Q: What is the target, and where does the binder sit?

A: It is shikimate dehydrogenase from Flavobacteriales, possibly just one domain. The binder, a nanobody, covers a site made of helices, strands and loops. Structures and binding outcomes here all come from computational prediction, not measurement.

Q: The target is: MDTTQTIIGFLNAIKPFLIKTMEQALILGTGGASKAVVFALKKIGIKCLCVSRLPNEQQLNYNQLNELVLKHHLLIVNTTPLGTSPNINECPNIPYQYITEKHLLVDLVYNPEETLFLKKGRKNLAKILNGKSMLIHQAEEAWKIWNS

The starting nanobody is: QVQLQESGGGLVQAGGSLRLSCAASGNISGDFVGGWYRQAPGKERELVASISYAGSTDYADSVKGRFTISRDNAKNTVYLQMNSLKPEDTAVYYCAALVIRGLSGSPSGNSGTLYWGQGTQVTVSS

In silico complex, binder last:
Amino acid sequence: MDTTQTIIGFLNAIKPFLIKTMEQALILGTGGASKAVVFALKKIGIKCLCVSRLPNEQQLNYNQLNELVLKHHLLIVNTTPLGTSPNINECPNIPYQYITEKHLLVDLVYNPEETLFLKKGRKNLAKILNGKSMLIHQAEEAWKIWNS
Amino acid sequence: QVQLQESGGGLVQAGGSLRLSCAASGNISGDFVGGWYRQAPGKERELVASISYAGSTDYADSVKGRFTISRDNAKNTVYLQMNSLKPEDTAVYYCAALVIRGLSGSPSGNSGTLYWGQGTQVTVSS
């Protein structure tokens, strides 16, 4: 996967939903996908707070997430494989009760199109995006490059 | 480490005002989210007001229009101005700070640590 096209696809997918108060993002996971997302968001001035199950690297543990954290991280990006088919009943362990209509939840998973993570966000009236929107924008950008 | 010290609590008549202060000391870089929680006897602790490092604020519905959170970054201090106080505002008020730290030169995201103060009593008499 081309890192440049991944970054462009991600940014284009979230752009219609960005609001000024999305100053900070909560990034679930610490692998290669999370690093691409962090890089993309830093370029547009959004600070990223990463969450890890193993916080020996000065990262937040999932059990430290509370209302204060959720209210000031209106963009939440799942970069973990949790909820990918066939394990569709899995989701990141965050306090979903603090998600509101001001939040945007982005899941890099695209199969299923609506993961449990996204379903819980929609139940709380958040805006949701899956990885399919990102893939579509990556393909559109690649097409523009080939025809330019 | 970071230490949080609340002040400004006390006894006040309904309709009155108080200003709480939360001074942060120690290894703090100014990149923090500040918050005020409160806990009345027999009730769960609740977030009443919060403020980001960039100054974005949020309020519980029960205090909107009456409470104002602010910050002085030079002093690493967060304030809660409480006006039009009601007996139901009686609680211990706790300062919280989410201190956010970045790793220089790394593509990794920021890390964070959540700190709590010891609490200050606010009592509103009818």
């Amino acid at each position: 996967m081309d890192t440049t096209q991944t970054i462009i696809g991600f940014l284009n997918a979230i752009k219609p939903f960005l609001i000024k108060t999305m100053e900070q993002a909560l990034i679930l996971g610490t692998g290669g996908a999370s690093k691409a997302v962090v890089f993309a968001l830093k370029k547009i001035g959004i600070k990223c707070l990463c969450v890890s199950r193993l916080p020996n690297e000065q990262q937040l543990n999932y059990n430290q997430l509370n209302e204060l954290v959720l209210k000031h991280h209106l963009l939440i990006v799942n970069t973990t494989p949790l909820g990918t088919s066939p394990n569709i009943n899995e989701c990141p362990n965050i306090p979903y009760q603090y998600i509101t209509e001001k939040h945007l939840l982005v899941d890099l998973v695209y199969n299923p199109e609506e993961t449990l993570f996204l379903k819980k966000g929609r139940k709380n009236l958040a805006k949701i995006l899956n990885g399919k929107s990102m893939l579509i924008h990556q393909a559109e950008e690649a097409w523009k490059i080939w025809n330019s | 480490q970071v230490q949080l010290q609340e002040s400004g609590g006390g006894l006040v008549q309904a309709g009155g005002s108080l200003r709480l202060s939360c001074a942060a000391s120690g290894n703090i870089s100014g990149d923090f989210v500040g918050g005020w929680y409160r806990q009345a006897p027999g009730k769960e602790r609740e977030l009443v007001a919060s403020i980001s490092y960039a100054g974005s604020t949020d309020y519980a519905d029960s205090v909107k229009g009456r409470f104002t959170i602010s910050r002085d970054n030079a002093k690493n201090t967060v304030y809660l101005q409480m006006n039009s106080l009601k007996p139901e505002d009686t609680a211990v008020y706790y300062c919280a700070a989410l201190v956010i730290r970045g790793l220089s030169g790394s593509p990794s995201g920021n890390s964070g640590t959540l700190y709590w103060g010891q609490g200050t009593q606010v009592t509103v008499s009818s």

Numbering is sequential along each chain, with no antibody scheme. The first trial is Pro107Phe in CDR3, where proline grazes target Lys35 and Val38. How is it classified?

A: As affinity-enhancing in the prediction, so it becomes the running best. Phenylalanine packs against target Lys35 and Phe39, probably supplying nonpolar surface that proline lacks. Binder Gly105 and Gly112 also gain backbone hydrogen bonds.

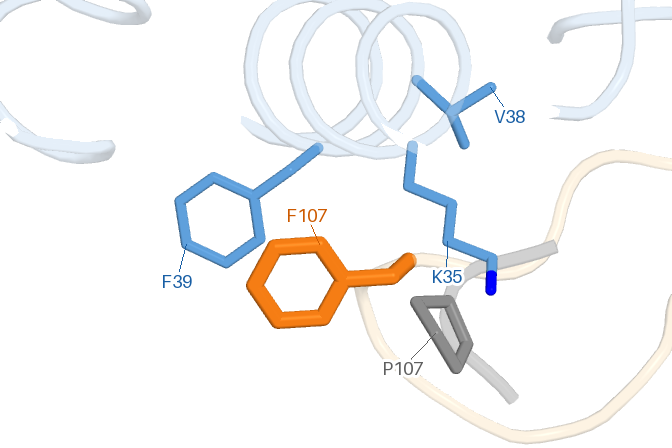
Pro107Phe beside target Lys35, Val38 and Phe39, with the old side chain gray, the new one orange and target residues blue. Throughout, dashed lines are the polar contacts of just the one model drawn; the text counts only contacts that most of the models share.

Q: Ser50 in CDR2 hydrogen-bonds to target His72, and Leu98 in CDR3 skims target Leu60 and its surroundings. Is Ser50Thr + Leu98Met worth keeping?

A: No, predicted binding declines sharply. The complex cannot be placed reliably, so the contacts offer no explanation.

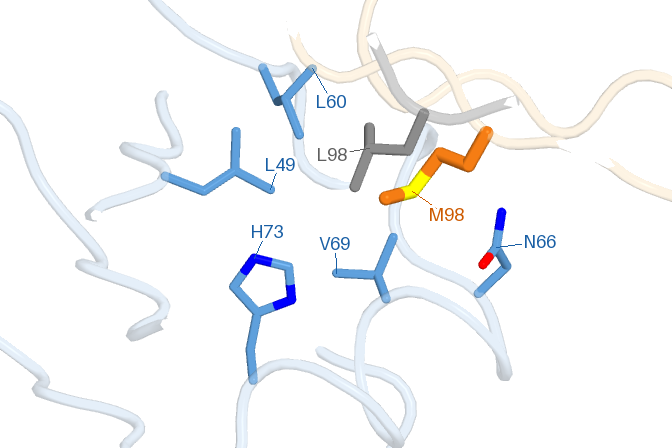
Leu98Met near target Leu49, Leu60 and Val69.

Q: In CDR1, Asp31 forms a salt bridge with target Lys47, and Gly34 brushes target Leu68. Is binding gained or reduced with Asp31Lys + Gly34Ala?

A: Neither; it is predicted to stay about level, and the pair is dropped. Alanine adds little contact and lysine puts like charges together, suggesting the salt bridge matters little.

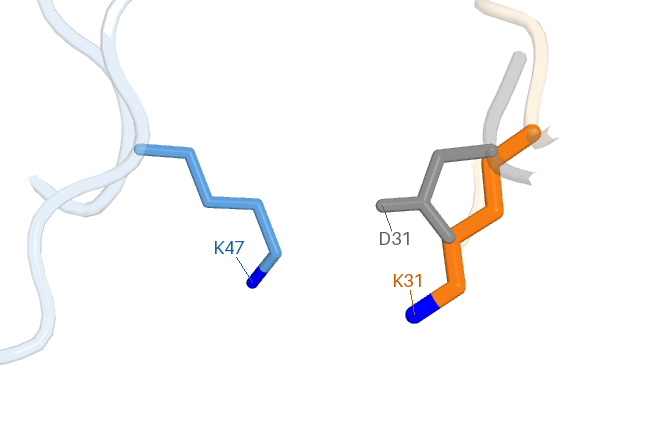
Asp31Lys beside target Lys47.

Q: Phe107 rests on target Lys35 and Phe39, while CDR3's Asn110 pairs backbones with target Cys48 and Cys50. Does Phe107Asp + Asn110Ala sacrifice strength?

A: Yes, a great deal of predicted strength. Alanine keeps the backbone bonds but loses packing on Cys48, and aspartate hardly reaches Lys35. Losing the aromatic ring is a plausible cause, though neither substitution is isolated.

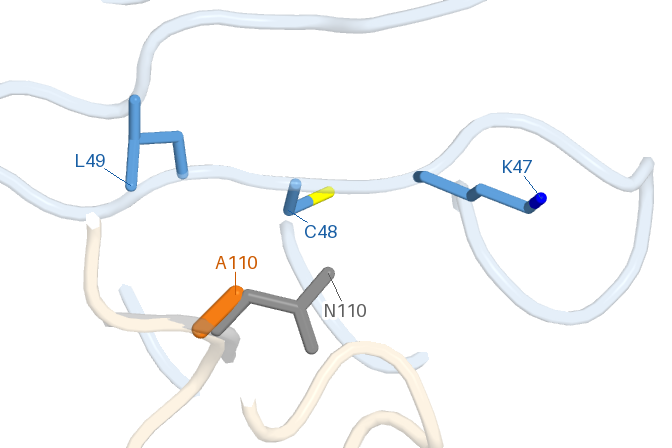
Asn110Ala alongside target Lys47, Cys48 and Leu49.

Q: In CDR3, Ser106 lies against target Phe39, and Leu114 grazes target Gln64, Asn66 and Leu68. How does Ser106Pro + Leu114Ile compare with the running best?

A: It is predicted to bind better, and both carry forward. Proline still meets Phe39, and isoleucine makes only light contact. Proline may stiffen the loop, but the contacts don't explain the gain.

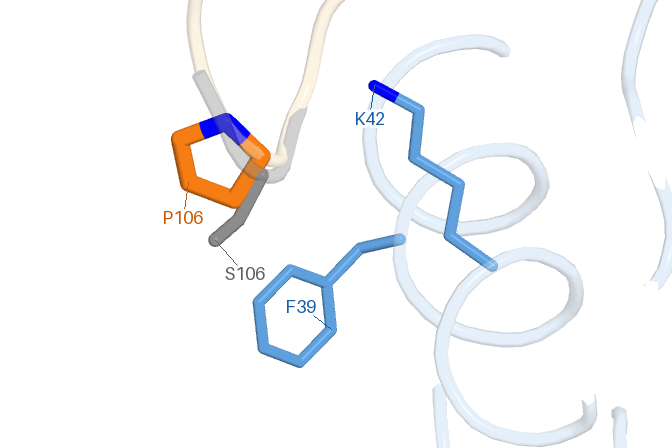
Ser106Pro near target Phe39 and Lys42.

Q: Gly112 in CDR3 lightly touches target Leu49 and Gln58 through Leu60. How is Gly112Ile classified?

A: As strongly affinity-reducing in the model. Isoleucine packs on Leu49 and Leu60, but binder Asn110 loses its backbone bond to target Cys50. The branched side chain probably displaces the loop.

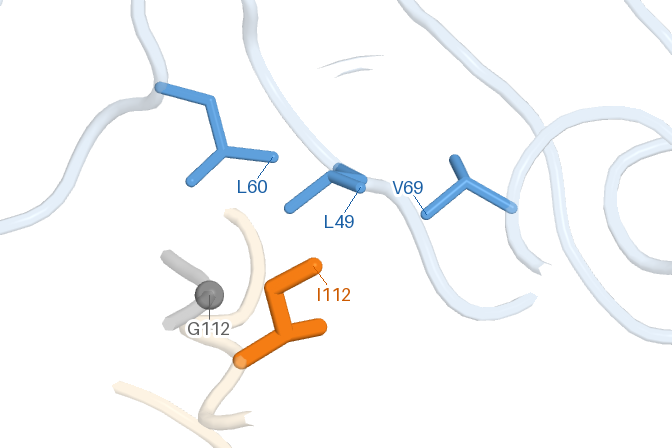
Gly112Ile with target Leu49, Leu60 and Val69.

Q: Ile51 in CDR2 skims target His72, and Phe107 sits on target Lys35 and Phe39. Is Ile51Thr + Phe107Trp worth keeping?

A: Not especially; predicted binding barely changes. Threonine remains peripheral, while tryptophan additionally reaches target Thr3, Ile7 and Ala36. There seems to be room for a larger ring, without evident benefit.

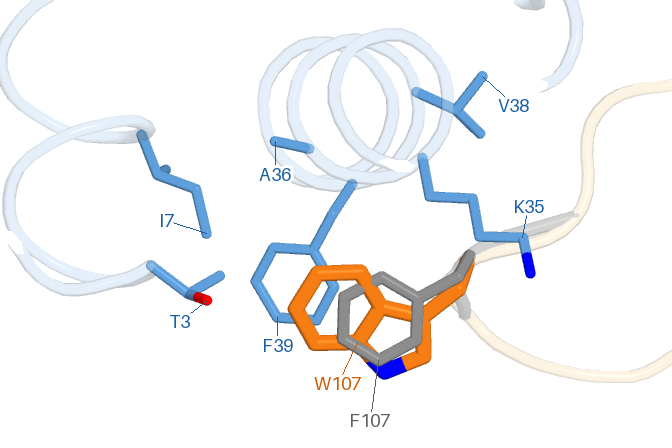
Phe107Trp among target Thr3, Ile7, Lys35, Ala36 and Phe39.

Q: Asp58 in CDR2 forms a salt bridge with target Lys71, and Gly109 in CDR3 brushes target Val38, Cys48 and Cys50. Is binding gained or reduced with Asp58Gln + Gly109Val?

A: Greatly reduced, by prediction. The salt bridge goes, valine presses on Cys50, and binder Asn110 loses its backbone pairing with both cysteines. Either substitution could be responsible.

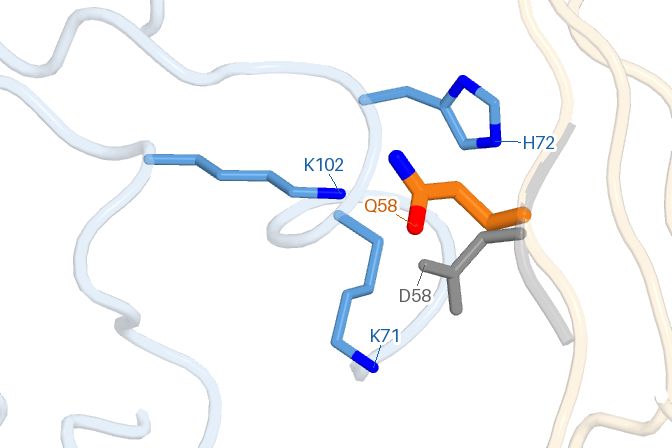
Asp58Gln near target Lys71, His72 and Lys102.

Q: Ala54 in CDR2 just reaches target Glu23. Does Ala54Ser sacrifice strength?

A: No, predicted strength is preserved, and the running best stands. Serine hydrogen-bonds to Glu23, perhaps merely replacing bonds to water.

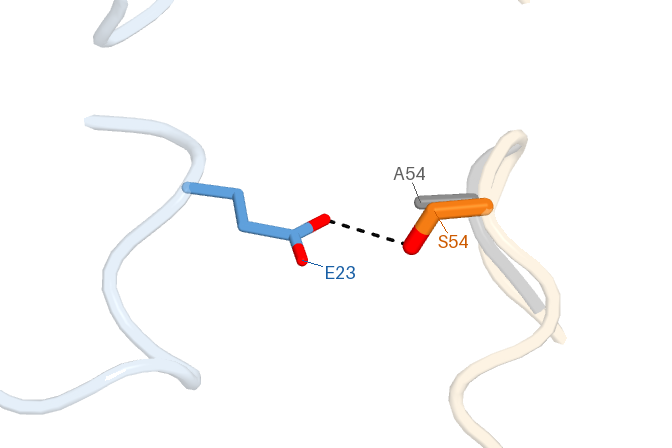
Ala54Ser beside target Glu23.

Q: Ile51 grazes target His72, and Gly109 grazes target Val38, Cys48 and Cys50. How does Ile51Asn + Gly109Val compare with the running best?

A: It is predicted to bind far worse. Asparagine makes little contact, valine packs on Val38 and Cys50, and binder Asn110 again loses its bond to Cys50. Valine is the shared suspect, though never tried alone.

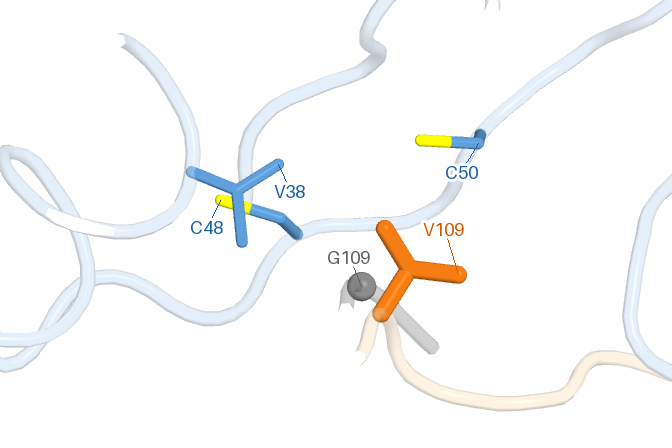
Gly109Val against target Val38, Cys48 and Cys50.

Q: How is Gly109Arg classified, at that same glycine beside target Val38 and the cysteines?

A: As strongly affinity-reducing in the prediction. Arginine hydrogen-bonds to target Thr30 and Ser34 and packs on Lys35 and Cys50. Fitting a large positive group so near a lysine may cost more than those contacts return.

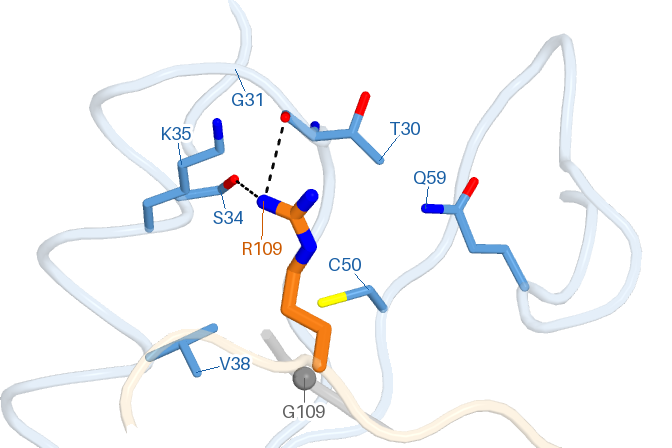
Gly109Arg among target Thr30, Ser34, Lys35 and Cys50.

Q: Phe107 covers target Lys35 and Phe39, and Gly112 skims target Leu49 and Leu60. Is Phe107Tyr + Gly112Ile worth keeping?

A: No, predicted binding declines. Tyrosine retains the ring's contacts, while isoleucine meets both leucines and binder Asn110 loses its bond to target Cys50. Isoleucine is the likelier cause, given its result alone.

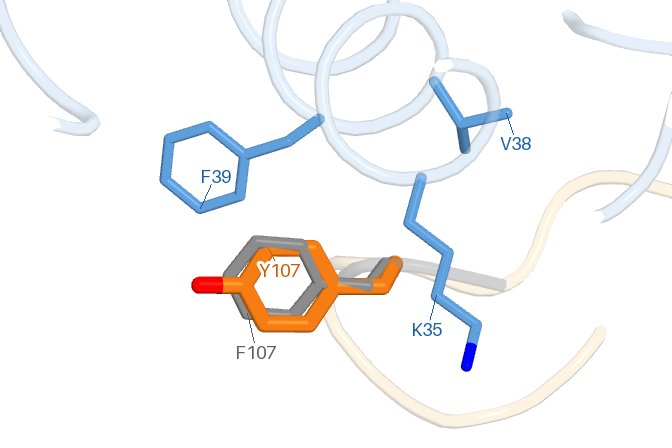
Phe107Tyr with target Lys35, Val38 and Phe39.

Q: In CDR3, Gly105 and Ser108 both hydrogen-bond through their backbones to target Lys42. Is binding gained or reduced with Gly105Ser + Ser108Asn?

A: Neither, in the model, so the pair is left behind. Both bonds survive, presumably because they need no particular side chain.

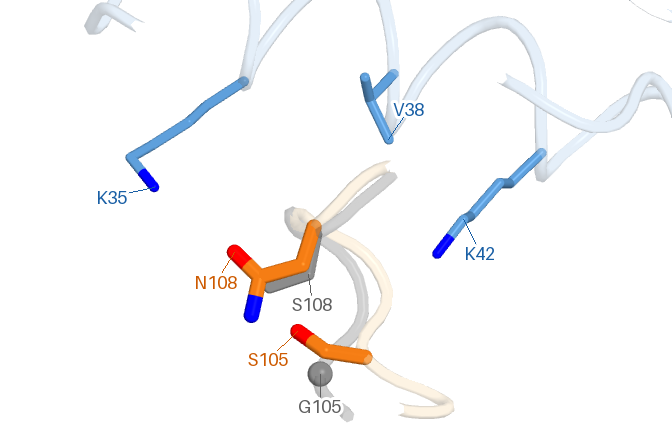
Gly105Ser + Ser108Asn near target Lys35, Val38 and Lys42.

Q: Ser50 hydrogen-bonds to target His72, and CDR3's Leu103 brushes target Lys42 and Gln58. Does Ser50Ala + Leu103Phe sacrifice strength?

A: Yes, the predicted loss is large. Alanine still packs on His72 but cannot make the hydrogen bond, and phenylalanine only grazes Lys42. With the earlier threonine result, this hints that serine's small size and hydroxyl both matter, though each trial includes another substitution.

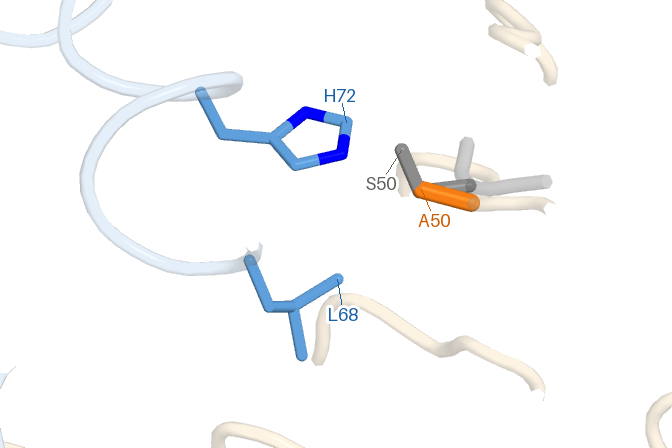
Ser50Ala beside target Leu68 and His72.

Q: Gly109 lies near target Val38, Cys48 and Cys50, and CDR3's Ser111 hydrogen-bonds to target Gln58's backbone. How does Gly109Ser + Ser111Asn compare with the running best?

A: It is predicted to bind comparably and is not adopted. Serine packs on all three neighbours, apparently small enough to fit. Asparagine gives up the hydrogen bond but packs on target Gln58 and Gln59.

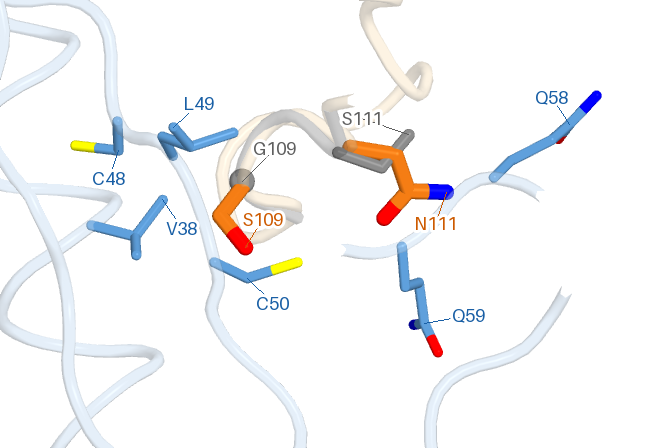
Gly109Ser + Ser111Asn with target Val38, Cys48, Cys50, Gln58 and Gln59.

Q: Val33 in CDR1 packs on target Leu68 and His72, and Asp58 pairs with target Lys71's charge. How is Val33Ile + Asp58Asn classified?

A: As affinity-enhancing in the prediction, and both are kept. Isoleucine may fill the same patch more fully, while asparagine trades the salt bridge for a hydrogen bond to Lys71's backbone. Their contributions cannot be separated.

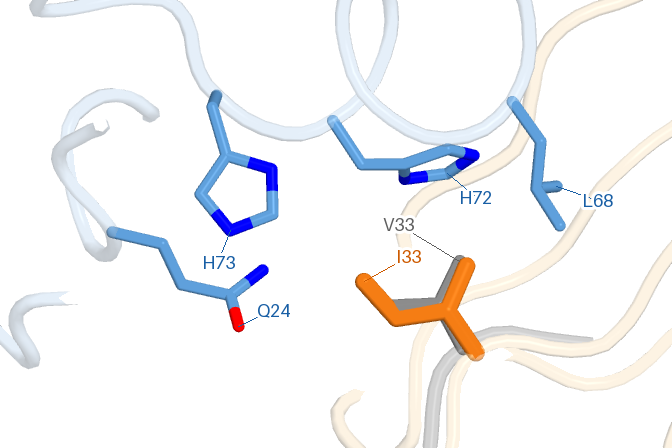
Val33Ile against target Leu68 and His72.

Q: Which design is best overall?

A: The one carrying Val33Ile + Asp58Asn + Ser106Pro + Pro107Phe + Leu114Ile, predicted to bind far better than the start, with a confidently modelled interface.

Its sequence is: QVQLQESGGGLVQAGGSLRLSCAASGNISGDFIGGWYRQAPGKERELVASISYAGSTNYADSVKGRFTISRDNAKNTVYLQMNSLKPEDTAVYYCAALVIRGLSGPFSGNSGTIYWGQGTQVTVSS

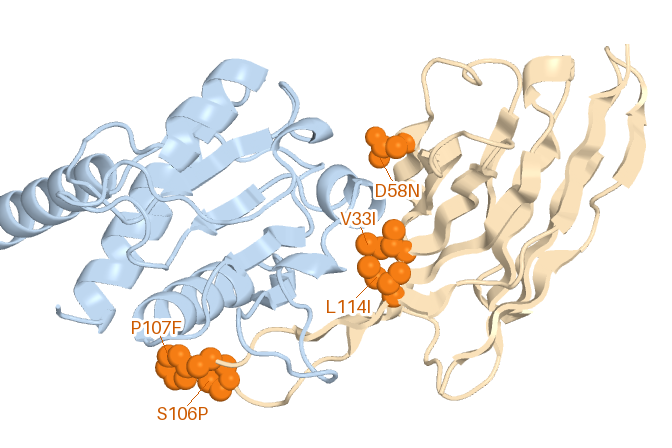
The final complex, with the target pale blue, the binder pale orange and side chains that differ from the start as orange spheres.

Q: What does this target want from a binder?

A: The predictions favor an aromatic ring at binder position 107 against target Lys35 and Phe39, with proline fitting beside it at 106. They favor CDR3 backbone bonds from 105 and 108 to target Lys42, and from 110 to target Cys48 and Cys50. Around target Leu68 and His72, the best design uses nonpolar packing from binder Ile33, Tyr37 and Leu47, plus Ser50's hydroxyl. The salt bridges from binder positions 31 and 58 appear dispensable.

The predictions argue against disturbing that backbone pairing or adding bulk beside it: binder position 109 suits glycine or serine, and 112 suits glycine. Larger residues there add contacts yet accompany weaker predicted binding.